The target is a CRP family transcription regulator from Prevotellaceae.

Target sequence: MDHAFSNRLLLIPLFQGFSRLDFLDIVEKTTFDFRSYKPSQTVVRQGEESHSLCIILKGEVECITDSPDHTYKFHERITAPCIVQPECLFGLHNRYAHSFKAIGEVQVVMLNKQSVRHLLSQYPAFQINFYNLICTYAQHVSGLLCQMRRTTIEERFRTFMQRRSLRPSGCKELHIRMEDLALELGTTRLRVSQMLADLSKRALISHSRGSIVVHALELL

Starting binder sequence: GFFNADFLKMSKEELKKVVKEIVDELEKSIKDEEGREMAAFIRYMVENHPDFTKNQYLFLLFILDMIQ

The predicted pose of the binder on its target:
């Protein structure tokens, strides 16, 4: 393979499959904005307009979501590498749906919208990688919409957590009132409490003080 | 991963030296041919572009960190 990238770049799919000469050309001509964030600093904020493609290269971030009606808050820890909501860069809804906050020290590279447009127009590999990134996200969302029906309360809770998670695995934290969770699951507060107690006995969650921690979503 | 905030504070000359040192180490330690070829290509890039900017060296260091 005279001009291909290494498969070892699979961790950040945008940079896969370039010829060596195209890779050199990108390095020579693209402006990369490298930034470092200290613990507790905000990388992007929910509701802010996206002007750049933001790639978290190293570190761990907390993805924090406040629901539009403020009935719940959702927390998810995400370990680099992570491309921050690339679906928000173009299209009609250009605002971040989540806040990303550094847990420890975090390293980021930013590509402004003009740079991304240039890469998309000049390099077929970048174009395909970006389409795959966006299409895979769209397929995931479509799959969640098609989940269904005749489900137990526990299965409805699993679906609720999955739909709000950026990653299908790992620890998630939900802050919601029991009455609001009951409305979301289409059931009673008593049945929600019984379901949560059962999950807690099985060590799948920890429940306290308006907080539900799902220890491993993939096991729920 | 070795990529860290200290690289952001380094001069272009310091970063060039770090890139060369890491390429030297990776060519010895990486066992698969594809990884060694990428390290060798980064060496070629540095040798044929003696005046890369700081951010270009940072990107190369990021790539080296990913192939390690």
């Amino acid at each position: 393979m005279d001009h291909a990238f290494s498969n070892r770049l699979l961790l950040i799919p945008l940079f896969q499959g370039f010829s060596r000469l195209d890779f050199l050309d990108i390095v020579e001509k693209t402006t990369f904005d490298f930034r470092s964030y200290k613990p507790s600093q905000t990388v992007v904020r929910q509701g802010e307009e996206s002007h750049s493609l933001c790639i978290i290269l190293k570190g761990e971030v907390e993805c924090i979501t406040d629901s539009p009606d403020h009935t719940y808050k959702f927390h998810e820890r995400i370990t680099a590498p992570c491309i921050v909501q690339p679906e928000c860069l173009f299209g009609l809804h250009n605002r971040y749906a989540h806040s990303f906050k550094a847990i420890g020290e975090v390293q980021v590279v930013m590509l402004n919208k003009q740079s991304v447009r240039h890469l998309l127009s000049q390099y077929p590999a970048f174009q395909i990688n970006f389409y795959n990134l966006i299409c895979t996200y769209a397929q995931h969302v479509s799959g969640l919409l098609c989940q269904m029906r005749r489900t137990t309360i526990e299965e409805r809770f699993r679906t609720f957590m999955q739909r709000r998670s950026l990653r299908p695995s790992g620890c998630k934290e939900l802050h919601i009132r029991m009455e609001d969770l009951a409305l979301e699951l289409g059931t009673t507060r008593l049945r929600v409490s019984q379901m949560l107690a059962d999950l807690s006995k099985r060590a799948l969650i920890s429940h306290s003080r308006g907080s539900i921690v799902v220890h491993a979503l993939e096991l729920l | 991963g070795f990529f860290n905030a200290d690289f952001l504070k380094m001069s272009k000359e310091e970063l060039k030296k770090v890139v060369k040192e890491i390429v030297d180490e990776l060519e010895k330690s990486i066992k698969d041919e594809e990884g060694r070829e990428m390290a060798a290509f980064i060496r070629y890039m540095v040798e044929n572009h003696p005046d890369f900017t700081k951010n270009q060296y940072l990107f190369l260091l990021f790539i080296l960190d990913m192939i390690q």

All structures and outcomes described here are computational predictions of the binding interface, and none has been measured.

## M45F

M45, in the binder's third helix, rests against target F23, L24 and V27. With M45F, the design is less likely to bind, by the model, and the starting sequence remains the current lead. The variant has no reliable placement on the target, perhaps because a rigid ring cannot fit where the flexible methionine lies.

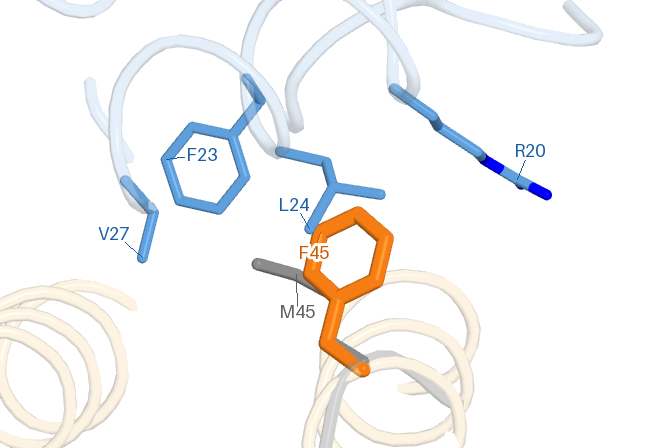
M45F laid onto the earlier design's pose near target R20, F23, L24 and V27, with the old side chain gray, the new one orange and target residues blue. The close-ups each come from a single predicted structure, whose polar contacts are dashed; the text counts only contacts that most of the models share.

## L58F

L58F enlarges a residue in the binder's fourth helix that touches target F34. The model rates this variant less likely to bind. The ring still meets F34, and binder F3 and N55 gain contacts, but binder M45 loses target V27. The extra bulk may shift how the helices sit.

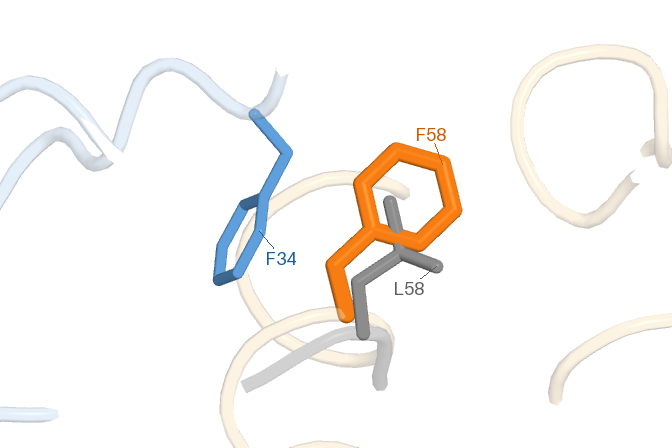
L58F beside target F34.

## M45I

M45I places a β-branched side chain at the binder position facing target F23, L24 and V27. By the model, the variant is more likely to bind, and it becomes the current lead. Of these residues, I45 retains only L24, so added contact cannot explain the gain. A compact, less flexible side chain may fit better than methionine or phenylalanine.

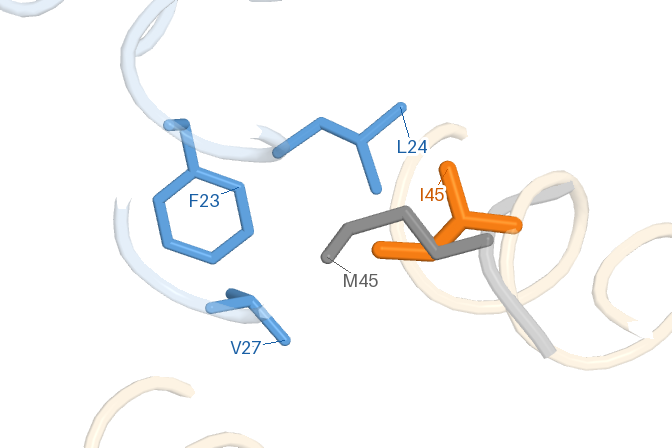
M45I with target F23, L24 and V27.

## M38F+F41W+N55H+F62N

In the binder's third helix, M38 touches target F5, and F41 touches target R20 and F23. In the fourth, N55 hydrogen-bonds to the backbone of target F32, while F62 lies against target I12, F15, F34 and L57. M38F+F41W+N55H+F62N is far less likely to bind in the model, which finds no dependable pose. A polar asparagine in the greasy site of F62 is a plausible cause, but the substitutions cannot be separated.

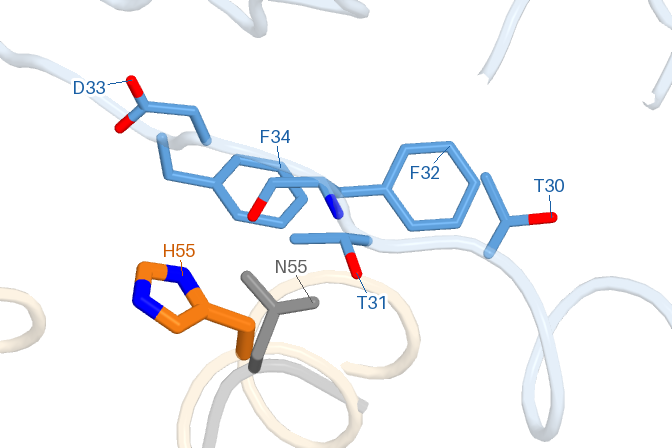
N55H near target T30 through F34.

## L8Q+I42P+F59Y+Q68H

Binder L8 covers target F34, R35 and S36, while binder I42 and Q68 graze target F23 and R8, respectively. Binder F59 sits among target F15, F23, I26, V27, F32 and F34. Predicted binding becomes far less likely with L8Q+I42P+F59Y+Q68H, and no convincing complex emerges. Proline could disrupt the third helix, and tyrosine could bury an unpaired hydroxyl, though neither is tested alone.

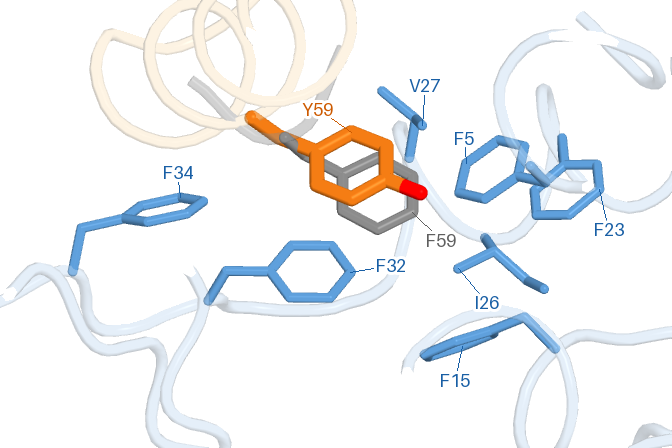
F59Y among target F5, F15, F23, I26, V27, F32 and F34.

## N55S

N55S shortens the binder residue that touches target F32 and hydrogen-bonds to its backbone. The modelled likelihood of binding is essentially unchanged, and the current lead stands. Serine only skims target T31, F32 and F34, while binder M66 gains target L9. The asparagine's hydrogen bond appears dispensable.

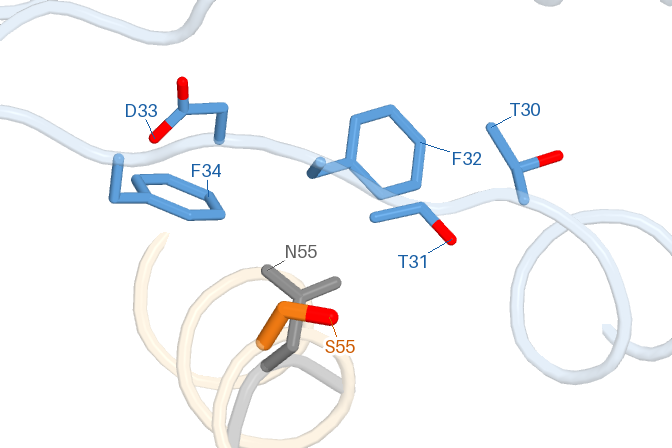
N55S near target T30 through F34.

## F41Y

F41Y adds a hydroxyl to the binder ring lying against target R20 and F23. This variant is less likely to bind, according to the model. Tyrosine hydrogen-bonds to the R20 backbone but leaves F23, and binder D32 and I67 lose their polar links to target R8. In this setting, the new bond may not repay those losses.

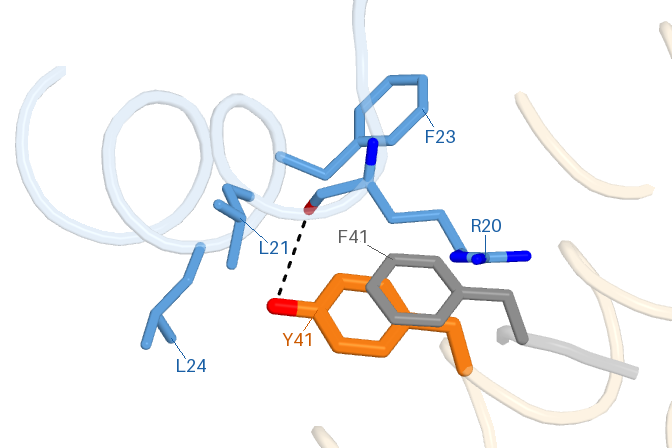
F41Y with target R20, L21, F23 and L24.

## Q56S

Q56, in the binder's fourth helix, touches target V27 and hydrogen-bonds to the backbones of V27 and E28. Q56S makes binding more likely in the model and is carried forward. Serine keeps both interactions with V27, while binder F52 gains target L24 and E28, and binder N55 gains target T31. The shorter side chain probably lets its neighbors settle closer.

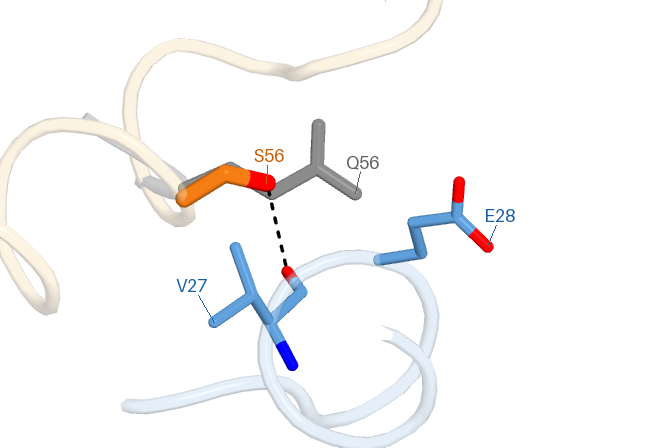
Q56S beside target V27 and E28.

## M38I

M38I alters a residue of the binder's third helix that reaches target F5 and F23. The model considers the result less likely to bind. Isoleucine keeps F5 but trades F23 for target R8. Binder D65 and Q68 form new polar links, yet binder N55 no longer rests on target T31 and F32. Methionine's longer reach may be useful here.

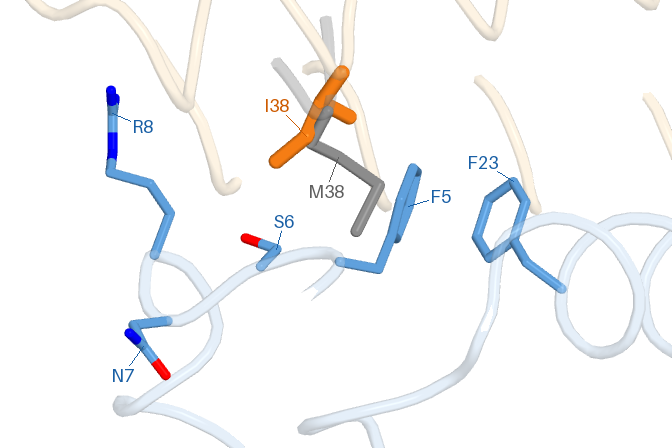
M38I near target F5, S6, N7, R8 and F23.

## F62Y

Binder F62 occupies a hydrophobic patch formed by target I12, F15 and L57. F62Y lowers the predicted likelihood of binding. Tyrosine loses F15, while binder M66 and N55 lose target I12 and T31, respectively. A hydroxyl without a hydrogen-bond partner probably suits this site poorly.

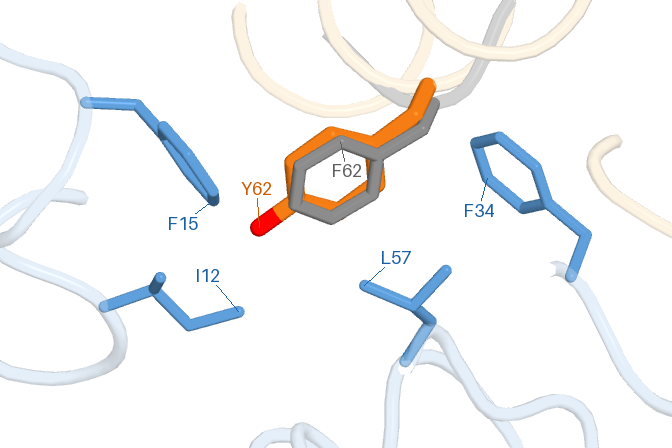
F62Y among target I12, F15, F34 and L57.

## E34D+F41Y+F52L+I67L

Binder E34 touches target S6, and binder F41 meets target F5, R20 and F23. In the binder's loops, F52 covers target L24, V27 and E28, while I67 brushes target L9 and L10. By the model, E34D+F41Y+F52L+I67L is more likely to bind, and all four substitutions enter the current lead.

This time Y41 bonds to the R20 backbone without giving up F23. L67 settles against L10, whereas D34 and L52 make only glancing contact. Binder F3, A5 and F62 gain target L57, Q107 and F34, respectively, although F62 loses I12. No single substitution can be credited, but the contrast with F41Y alone suggests that the tyrosine's value depends on its surroundings.

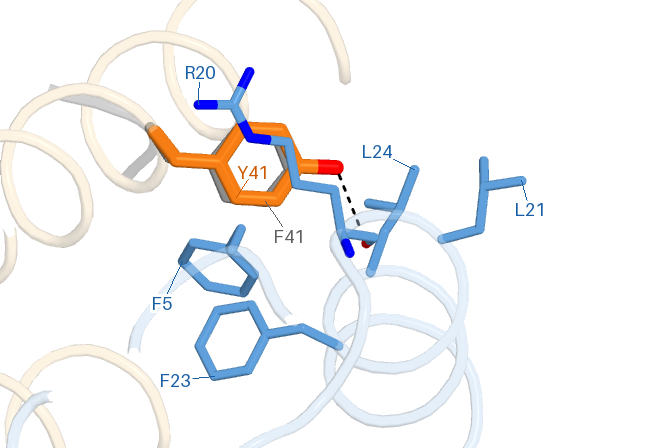
F41Y with target F5, R20, L21, F23 and L24.

## M66Q

M66, late in the binder's fourth helix, lies along target L10, L11 and I12 and shares a backbone hydrogen bond with L11. M66Q is about as likely to bind, by the model, and is not retained. Glutamine still touches L10 and I12 and hydrogen-bonds to the backbones of L11 and I12. These polar contacts plausibly offset the lost hydrophobicity.

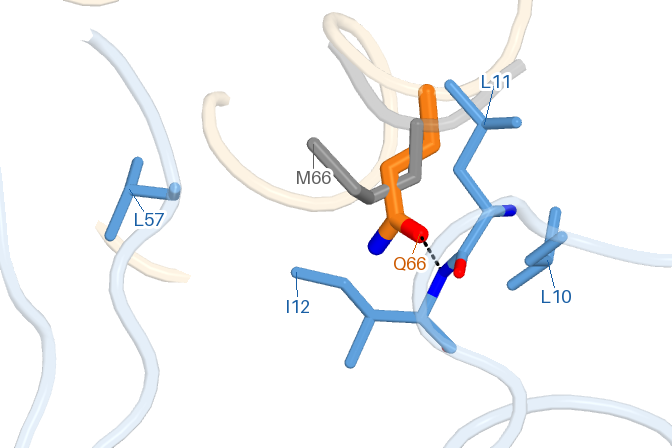
M66Q near target L10, L11, I12 and L57.

## G35T

G35T adds a side chain in the binder's third helix, where glycine just reaches target R8. The predicted chance of binding hardly moves, so glycine stays. Threonine finds no lasting partner, and binder M66 loses its packing against target L11. Position 35 seems peripheral to the interface.

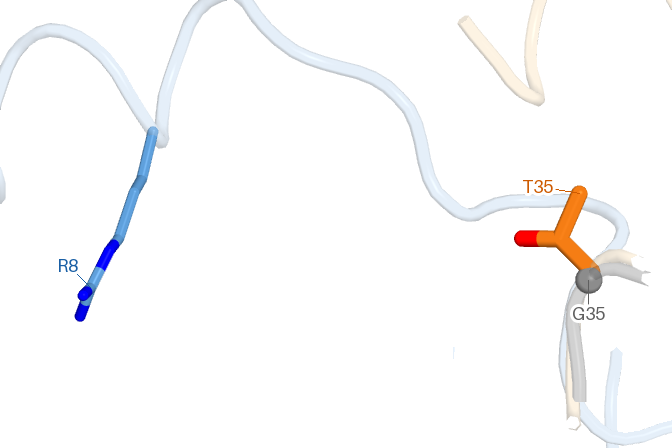
G35T near target R8.

## L52N

The binder's loop residue L52 makes only light contact with target V27 and E28. With L52N, the model finds binding far less likely and cannot place the binder with confidence. Such slight contacts do not explain so large an effect. Since both phenylalanine and leucine are tolerated, a hydrophobic residue here may support the binder's own fold.

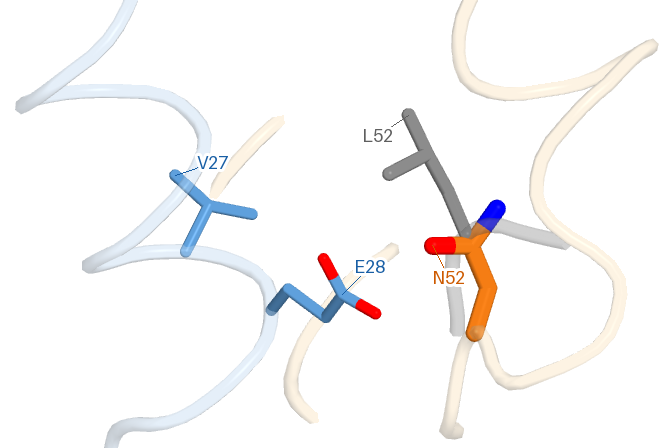
L52N near target V27 and E28.

## A5V+M38K+Y41F+D65A

Binder A5 makes a backbone hydrogen bond to target Q107, and binder M38 touches target F5. Binder Y41 meets target F5, R20 and F23, while binder D65 skirts target L11 and L57. A5V+M38K+Y41F+D65A is less likely to bind in the model. V5 touches target E105 instead, K38 merely grazes target Q16, and A65 has no stable contact. F41 lacks the bond to R20, and neither it nor K38 holds target F5. Uncovering that ring may contribute, though the cause is not isolated.

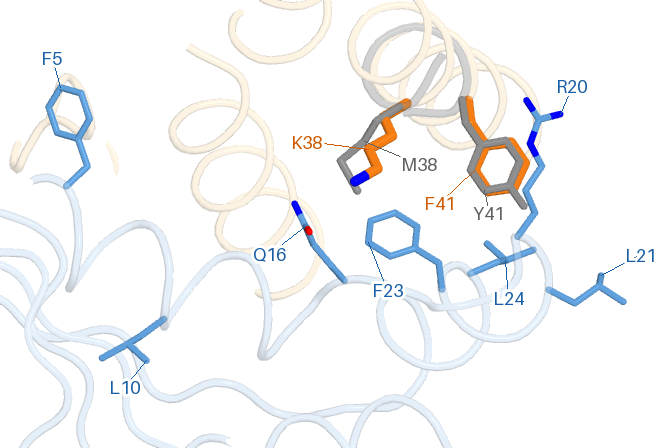
Y41F and M38K near target F5, L10, Q16, R20, L21, F23 and L24.

## L67I

L67I restores the starting residue near the binder's C-terminus, where leucine touches target L10. The model sees little difference in the likelihood of binding, and leucine is kept. I67 makes a backbone hydrogen bond to target R8 instead, an apparently even exchange. I67L is therefore unlikely to account for the earlier joint gain.

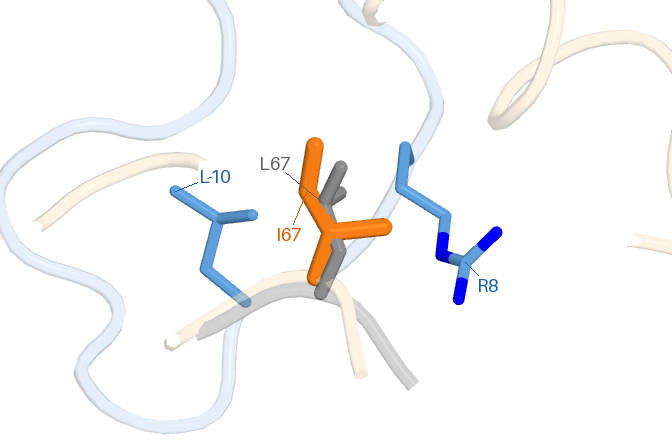
L67I with target R8 and L10.

## L60Y

L60, in the binder's fourth helix, fits against target F23 and V27. Once L60Y is introduced, the design is far less likely to bind, by the model. No credible pose is found, suggesting that the site cannot accommodate the ring, its hydroxyl or both.

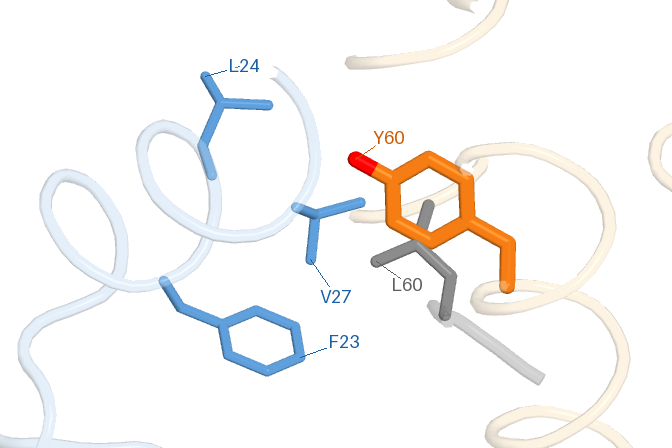
L60Y near target F23, L24 and V27.

## L60F

L60F puts a nonpolar ring in place of the same binder leucine facing target F23 and V27. The predicted likelihood of binding falls sharply. F60 keeps both partners and binder D34 gains target S6, but binder S56, F59 and F3 lose packing against target V27, I26 and L57, respectively. Since both aromatics fare poorly, size and shape are the likelier problem.

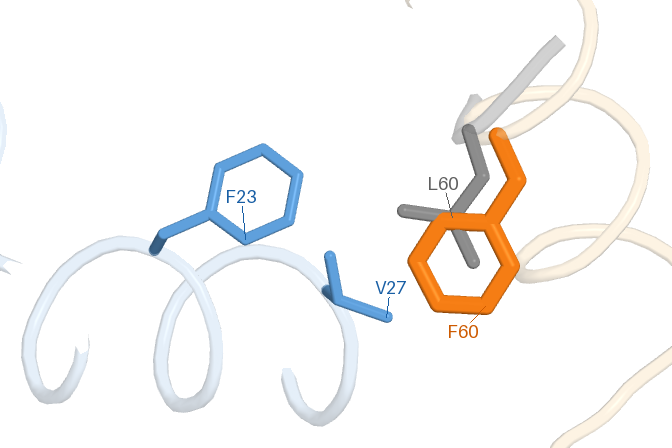
L60F against target F23 and V27.

## What the target favors

The best design carries E34D+F41Y+I45 in its third helix, with I45 arising from M45I, along with F52L+Q56S+I67L. By the model, it is far more likely to bind than the starting design, and its interface is predicted with confidence.

Final binder sequence: GFFNADFLKMSKEELKKVVKEIVDELEKSIKDEDGREMAAYIRYIVENHPDLTKNSYLFLLFILDMLQ

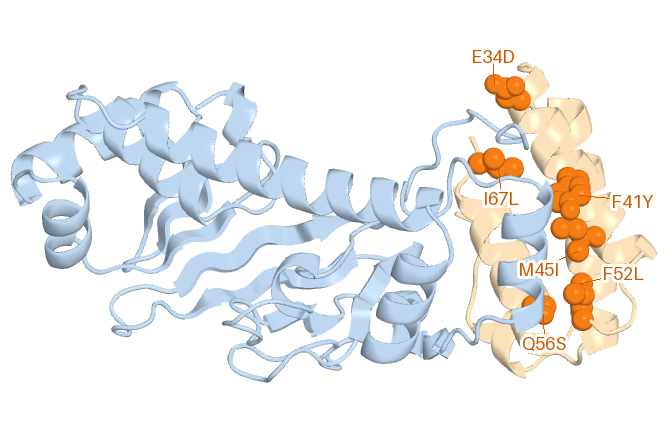
The final complex, with the target pale blue, the binder pale orange and side chains that differ from the start shown as orange spheres.

The predictions favor a closely fitted hydrophobic surface over target F15, F23, L24, V27, F32, F34 and L57. The binder's fourth helix supplies most of it through L58, F59, L60, F62 and I63, with F3 and L8 extending it across the target's strands. Binder positions 58 and 60 prefer leucine to an aromatic, 45 prefers compact isoleucine, and 62 prefers phenylalanine to tyrosine. F59 is central, although it is never varied alone.

Around this core, the model favors a small serine at binder position 56, methionine at 38 and a hydrophobic residue at 52. Tyrosine at 41 appears acceptable when it can reach the backbone of target R20 while still covering F23. Binder positions 35, 55, 66 and 67 tolerate the alternatives tried. The predictions argue against aromatic bulk at 45, 58 and 60, added polarity at 52 and 62, and new hydrogen bonds gained at the expense of hydrophobic fit.